Reshaping a small helical binder for CheW

The target was the bacterial chemotaxis protein CheW: MSAENVMTADCINNRNTQAPSDSEGKKQAETERFKFITFLLNGEHYAIDITSVYEIVIMPEITPVPNTPFYIMGVINLRGNIIQIVDMRLKLSMPFKKYDDKTCIVIIKAGGSTVGIVVDRVMEVISESADKIEEPPAFGLKVDTGYIKGIVKIGGTIKFILNFDTVFKDSGVENPDDNE

The starting design was a minibinder of 93 residues: PSEEELLEEFIRALEELIEERGEENPEVREALRIVLERAREDPERYGKLLSEGFYQNPYPMASRYMEDFPEDDEEYVELFATAYAFVKARRQQ

The two are predicted to dock like this:
């Protein structure tokens, strides 16, 4: 049909892309679409639902805070709001990487709290239908499967959708106590 | 605690982490092994470095490492920071 030769020749029939098929009425409209922001951690692709993201900021100066979990880099002051910063590599038991000009903080809502997550690099926004979000495999993952709520395969890459409620379940980040 | 005591504690923690099954990431395990070897080879500089750290995360410690080990490249900075982070994680239970 259209896939192999998107050329002008045809496409010969440039006007024909929609003519013939009433077969499109089947269930293809059932899909709800979700948008994700994707990012890299240690060479692998991860995703978060865009509705959980408040903004993405360039690495500011982080103020260290003593007596916090090792994956808490400290806090930042974002327009008067104090936000805890989590190094996602360390949270997911990956090696530390020195921050560089591609390193970003993604400000997210997780478990009723606002937290900043450090990621190696923000990639693109993707859109995918619900029926194409797959269950994570039971094994072979570098990350605890309890942290993954689904996967999507786009453009030959697998992207792991993180469940930040479970990722931060054991941390002080999900605690509503403002004495952190 | 003295620089020597901090170093001995750090080395012990590295040895325990390497031998336990709790650390499954091979890149982290390799960092632990390399840093353990280097800490044994240069105990005075490592003891001093450890005494300079009040923070429980590796971010400021990576900067201090670069100052104390200017001959090492970024790979070794990251190896040390990785090992430091996981030793601290063990201390936090």
């Amino acid at each position: 049909m259209s896939a192999e030769n998107v050329m002008t020749a045809d496409c010969i029939n440039n006007r024909n892309t929609q003519a013939p098929s009433d077969s499109e009425g089947k269930k293809q409209a059932e899909t709800e679409r979700f948008k994700f922001i994707t990012f890299l951690l240690n060479g692998e692709h991860y995703a978060i639902d865009i509705t959980s993201v408040y903004e993405i900021v360039i690495m500011p100066e982080i103020t260290p805070v003593p007596n916090t979990p090792f994956y808490i880099m400290g806090v930042i002051n974002l327009r008067g709001n104090i936000i805890q910063i989590v190094d996602m590599r360390l949270k997911l038991s990956m090696p530390f990487k020195k921050y560089d000009d591609k390193t970003c903080i993604v400000i997210i809502k997780a478990g009723g709290s606002t937290v900043g997550i450090v990621v190696d690099r923000v990639m693109e926004v993707i859109s995918e239908s619900a029926d194409k979000i797959e269950e994570p495999p039971a094994f072979g993952l570098k990350v605890d499967t309890g942290y993954i709520k689904g996967i999507v395969k786009i453009g030959g890459t697998i992207k792991f959708i993180l469940n930040f409620d479970t990722v931060f379940k054991d941390s002080g980040v999900e605690n509503p106590d403002d004495n952190e | 605690p003295s620089e020597e005591e901090l170093l001995e504690e750090f080395i012990r923690a590295l040895e325990e982490l390497i031998e336990e099954r709790g650390e499954e990431n091979p890149e982290v395990r390799e960092a632990l092994r390399i840093v353990l070897e280097r800490a044994r080879e240069d105990p005075e500089r490592y003891g001093k470095l450890l005494s300079e750290g009040f923070y429980q995360n590796p971010y400021p410690m990576a900067s201090r490492y670069m100052e104390d080990f200017p001959e090492d490249d970024e790979e070794y900075v990251e190896l040390f920071a990785t090992a430091y982070a996981f030793v601290k994680a063990r201390r936090q239970q």

The site on CheW was mostly loop. One stretch offered Thr68, Pro69 and Phe70, leading to Met73 on a strand. Another ran from the helical Leu90 through Pro95 and Phe96 to Lys97, Lys98 and Tyr99. The binder met them mainly with its fourth and fifth helices. None of these binders was made or tested, and every structure and binding effect was computed.

Each round changed the parent sequence, meaning the best design up to that point. Swaps always refer to binder residues.

In the first round, Gln92Tyr was predicted to lose a great deal of binding strength against the starting design. From the fifth helix, the glutamine had hydrogen-bonded to the backbone of CheW's Thr68 and Phe70 and rested against Pro69. Tyrosine kept no steady contact, probably because its rigid ring could not put a polar group where the amide had been. The swap was dropped.

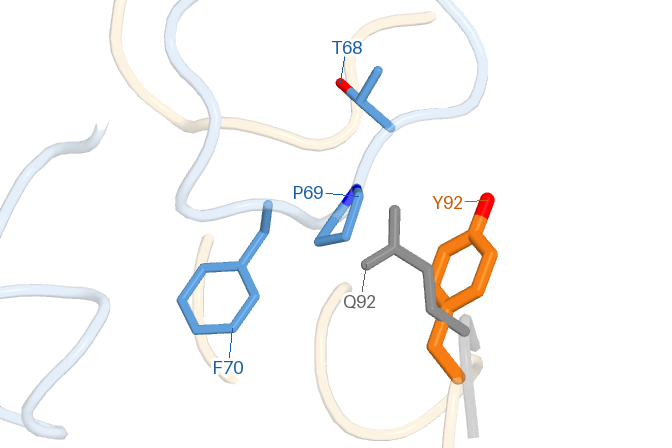
Gln92Tyr beside CheW's Thr68, Pro69 and Phe70, with the old side chain gray, the new one orange and target residues blue. Each close-up shows one of several predicted models, with close polar atoms joined by dashes; only those that persist from model to model count as bonds in the text.

The Asn25Met variant, set against the parent sequence, was modelled as a weaker binder. This loop asparagine had only grazed the target, whereas methionine lay against CheW's Met94 and Lys142. The added contact did not explain the loss, and the asparagine stayed.

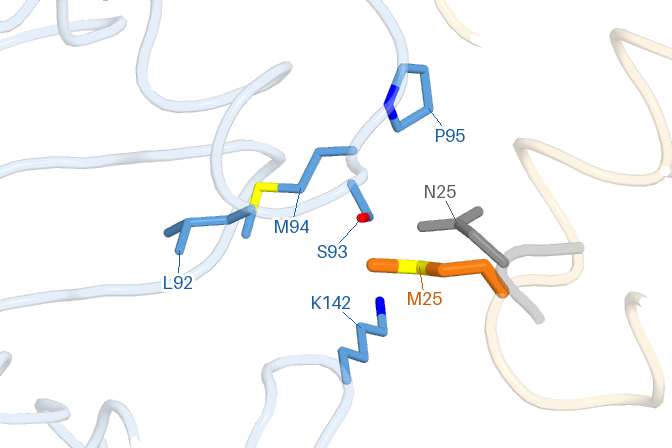
Asn25Met with CheW's Leu92, Ser93, Met94, Pro95 and Lys142.

With Glu78Asn/Lys88Leu, both in the fifth helix, the hold on the target was expected to strengthen. Asn78 kept the glutamate's hydrogen bond to the backbone of CheW's Lys98 and its contact with Lys97, while its packing moved from Lys98 to Phe96. Leu88 settled against the target's Phe70, which the lysine had hardly reached, and the binder's Asn57 and Ala85 joined it there. Covering that aromatic ring plausibly helped, though neither swap could be credited alone. Both entered the parent sequence.

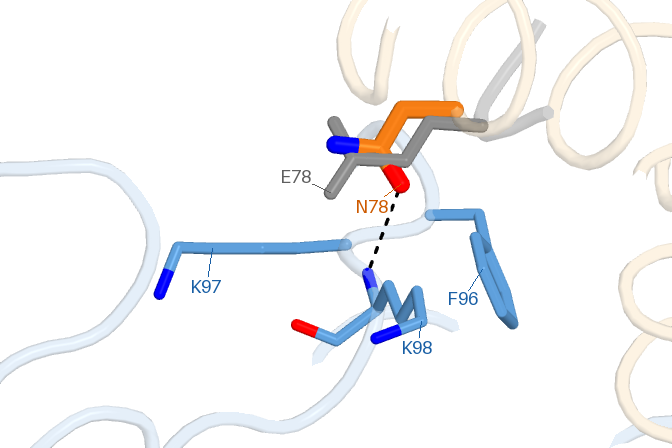
Glu78Asn with CheW's Phe96, Lys97 and Lys98.

Checked by computation, Glu74Gln/Thr82Gln looked like a major downgrade. The binder's Glu74 had lain against CheW's Lys98, while Thr82 had touched Pro95 and hydrogen-bonded to the backbone of Phe96. The variant could not be placed reliably on the target. Losing a charge beside the lysine or lengthening a snug threonine might each have been responsible, and both swaps were discarded.

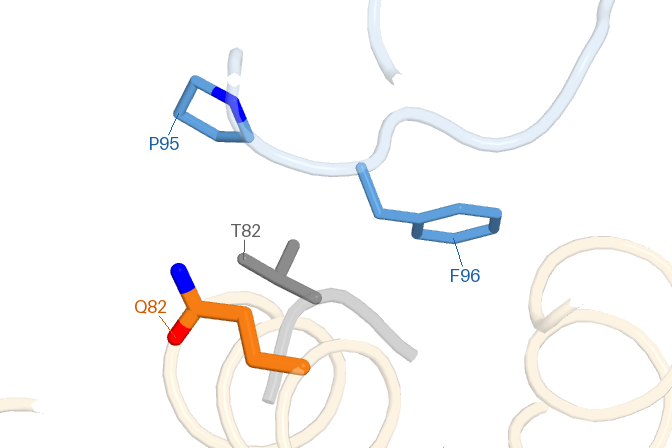
Thr82Gln with CheW's Pro95 and Phe96.

The interaction made by Ala39Val/Glu74Asp gained predicted strength. Position 39, in the second helix, had no steady target contact before or after. Asp74 stayed against CheW's Lys98 and added a salt bridge, suggesting that the shorter acid placed its charge better. An indirect contribution from the valine remained possible, and the pair was carried forward.

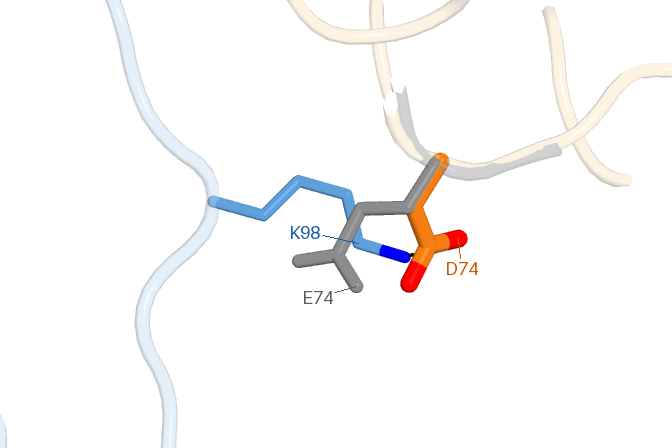
Glu74Asp with CheW's Lys98.

The Ala89Leu/Gln92Leu variant was computed to be a far weaker binder than the parent sequence. The binder's Ala89 had sat against CheW's Phe70, next to the backbone bonds made by Gln92, and now no dependable arrangement emerged. Leucine's side chain could not make those bonds, and extra bulk at 89 may have crowded the ring. Neither was kept.

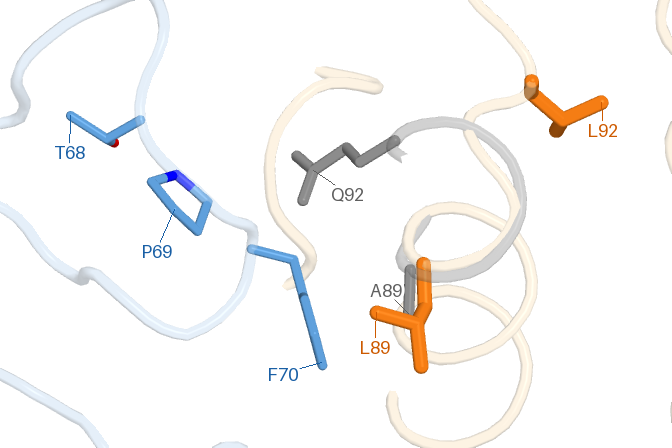
Ala89Leu/Gln92Leu, laid onto the earlier design's pose, with CheW's Thr68, Pro69 and Phe70.

When Pro60Gln was applied in the fourth helix, binding was predicted to tighten. The proline had made no lasting target contact, but glutamine reached CheW's Pro64. The binder's Tyr59 regained the target's Met73 and Ala85 regained Leu90, while the loop residues Gln56 and Asn57 gave up some contacts. Longer reach, or relief from proline's backbone constraint, could have explained the gain. Gln60 joined the parent sequence.

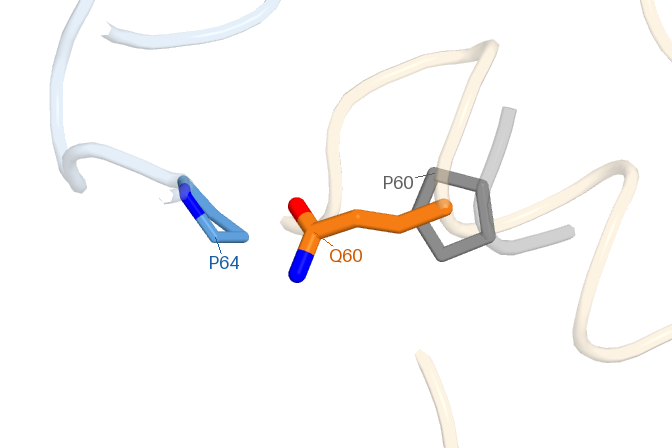
Pro60Gln with CheW's Pro64.

Pro58Ala, in the same helix, looked like a wash in the calculation. The proline had nestled against CheW's Met73 and Leu90, and alanine touched Phe96 instead. Elsewhere, the binder's Ala62 lost the target's Phe96 and Leu88 lost Phe70. Either small nonpolar residue apparently served, and the proline remained.

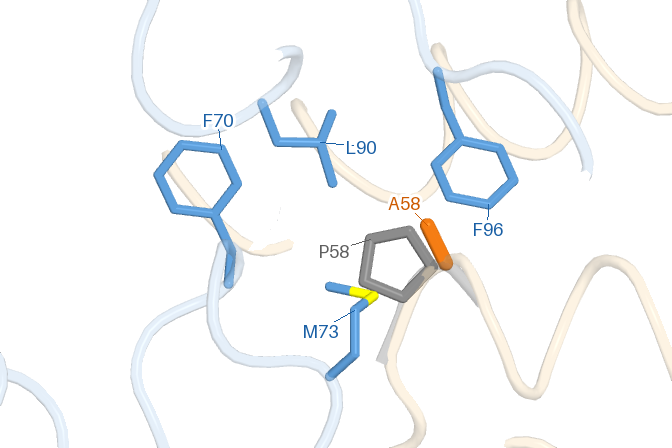
Pro58Ala with CheW's Phe70, Met73, Leu90 and Phe96.

The Ala13Leu/Tyr55Gly variant kept roughly the predicted strength of the parent sequence. Neither position, one in the first helix and one in a loop, held on to CheW before or after, which probably explained the indifference. The pair was not adopted.

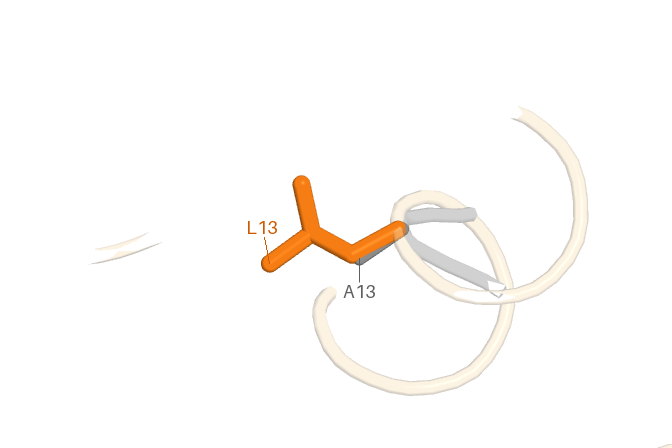
Ala13Leu, with no target residue close enough to be drawn.

Set against the parent sequence, Arg40Lys/Gln60Glu was modelled as a much weaker binder. Arg40, in the binder's second helix, had no steady target contact, while Gln60 had leaned on CheW's Pro64. The variant found no convincing position on the target. A negative charge beside a nonpolar proline was a plausible cause, though the lysine could not be excluded, and both were rejected.

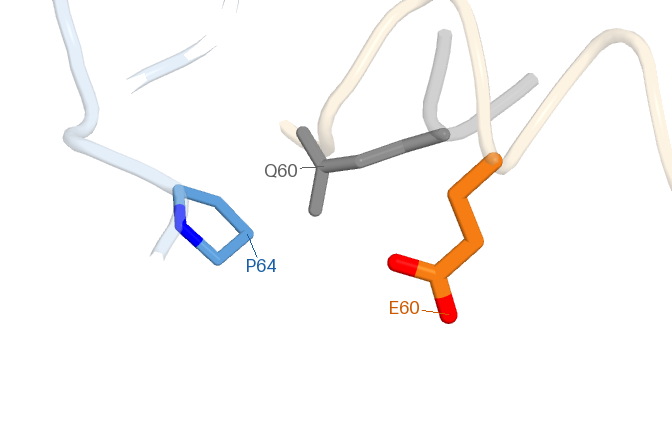
Gln60Glu, laid onto the earlier design's pose, with CheW's Pro64.

With Tyr59Arg, binding was expected to weaken sharply. From the fourth helix, the tyrosine had lain against CheW's Met73 and Tyr99. Arginine instead hydrogen-bonded to the backbone of the target's Asp101, with the binder docked differently. The ring had presumably helped to seat the helix, and it was retained.

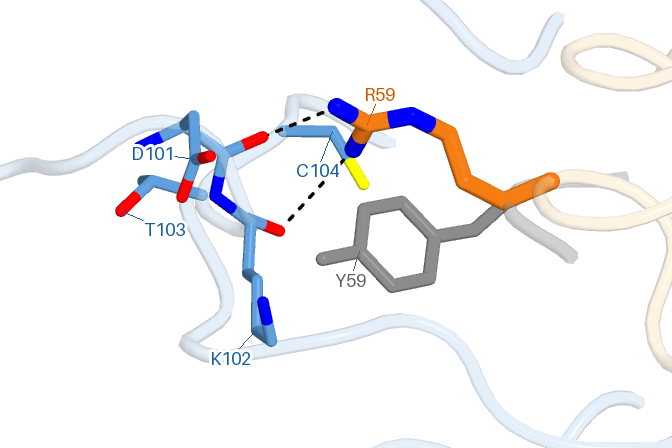
Tyr59Arg with CheW's Asp101, Lys102, Thr103 and Cys104, the old binder laid onto the new pose.

On computation, Asn78Glu/Gln92Arg looked like a downgrade. The restored glutamate kept the backbone bond to CheW's Lys98 and touched both Lys97 and Lys98, but Arg92 lost all the glutamine's steady contacts. That echoed the tyrosine result and pointed toward position 92, although the reversal at 78 may have contributed. The parent sequence stood.

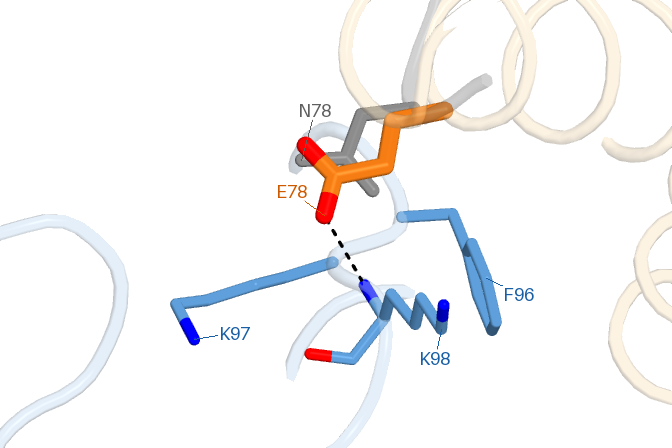
Asn78Glu with CheW's Phe96, Lys97 and Lys98.

The interaction made by Met66Asp held at about the same predicted strength. In the fourth helix, methionine's packing against CheW's Lys98 gave way to a salt bridge. The binder's Val77 also met that lysine, while Ala62 lost the target's Phe96. The gains and losses seemed to cancel, and the methionine stayed.

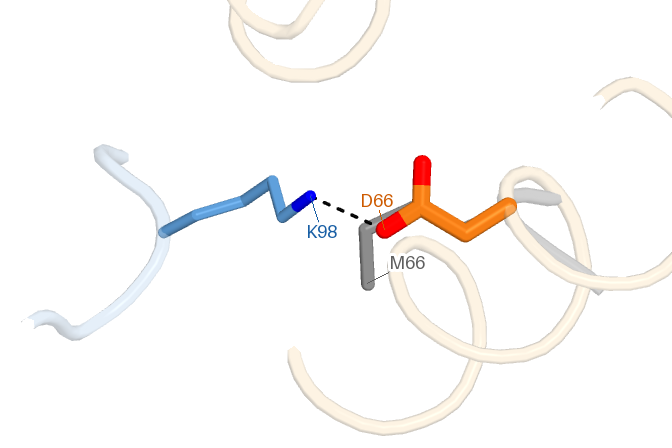
Met66Asp with CheW's Lys98.

The Glu27Lys/Ala62His variant was predicted to be a far poorer binder. In the second helix, Lys27 still touched CheW's Pro95 but lacked the glutamate's hydrogen bond to Asn42. His62, in the fourth, kept alanine's contact with the target's Phe96 and extended to Lys98, which lost its packing with the binder's Met66 and Asp74. Charge reversal, crowding or both may have done the damage, and the pair was set aside.

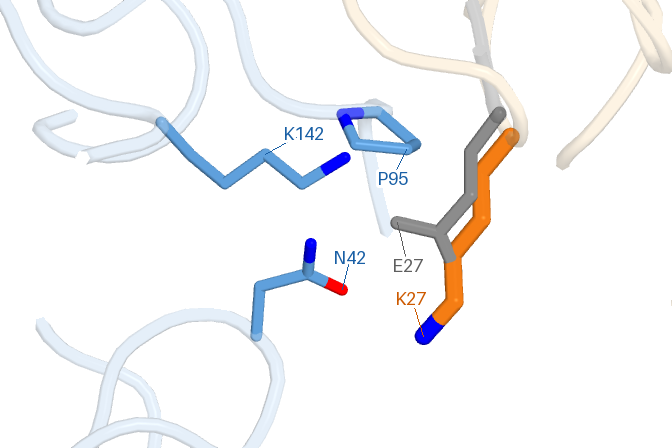
Glu27Lys with CheW's Asn42, Pro95 and Lys142.

When Asn25Asp/Ala81Ile was applied, modelled binding fell steeply. The binder's Asn25 had brushed the region around CheW's Pro95, whereas aspartate only skimmed Ser93. Ile81, in the fifth helix, still met the target's Phe96, but the binder shifted. The branched side chain may have needed more room than alanine's niche allowed, though its effect was not isolated. Neither swap was kept.

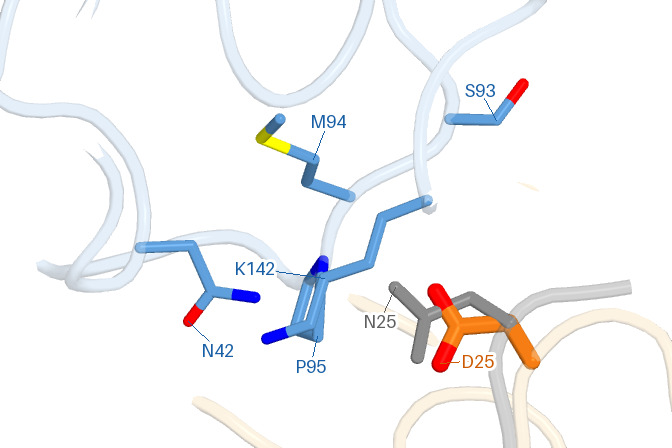
Asn25Asp with CheW's Asn42, Ser93, Met94, Pro95 and Lys142.

The best design overall came from the seventh round and carried Ala39Val/Pro60Gln/Glu74Asp/Glu78Asn/Lys88Leu. It was predicted to bind far better than the starting design, with a confidently modelled interface.

Its sequence was: PSEEELLEEFIRALEELIEERGEENPEVREALRIVLERVREDPERYGKLLSEGFYQNPYQMASRYMEDFPEDDDEYVNLFATAYAFVLARRQQ

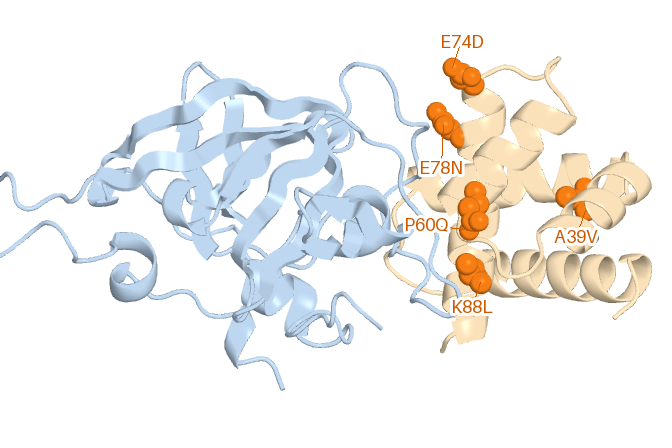
The final complex, with CheW pale blue, the binder pale orange and side chains that differ from the start as orange spheres.

What, then, did CheW want? The predictions favored binder side chains that hydrogen-bonded to its loop backbone: Gln92 to Thr68 and Phe70, Thr82 to Phe96, and Asn78 to Lys98. They also favored cover for its nonpolar surface, with the binder's Tyr59 against Met73 and Tyr99, Leu88 against Phe70, and a neutral Gln60 against Pro64. A short acid at binder position 74 suited the target's Lys98, although another at 66 added nothing evident.

The predictions argued against replacing the binder's Gln92, Tyr59 or Asn25. More tentatively, since these swaps came in pairs, they favored keeping Glu27, Thr82 and the small alanines at 62, 81 and 89, and avoiding a negative charge at 60 or a neutral amide at 74.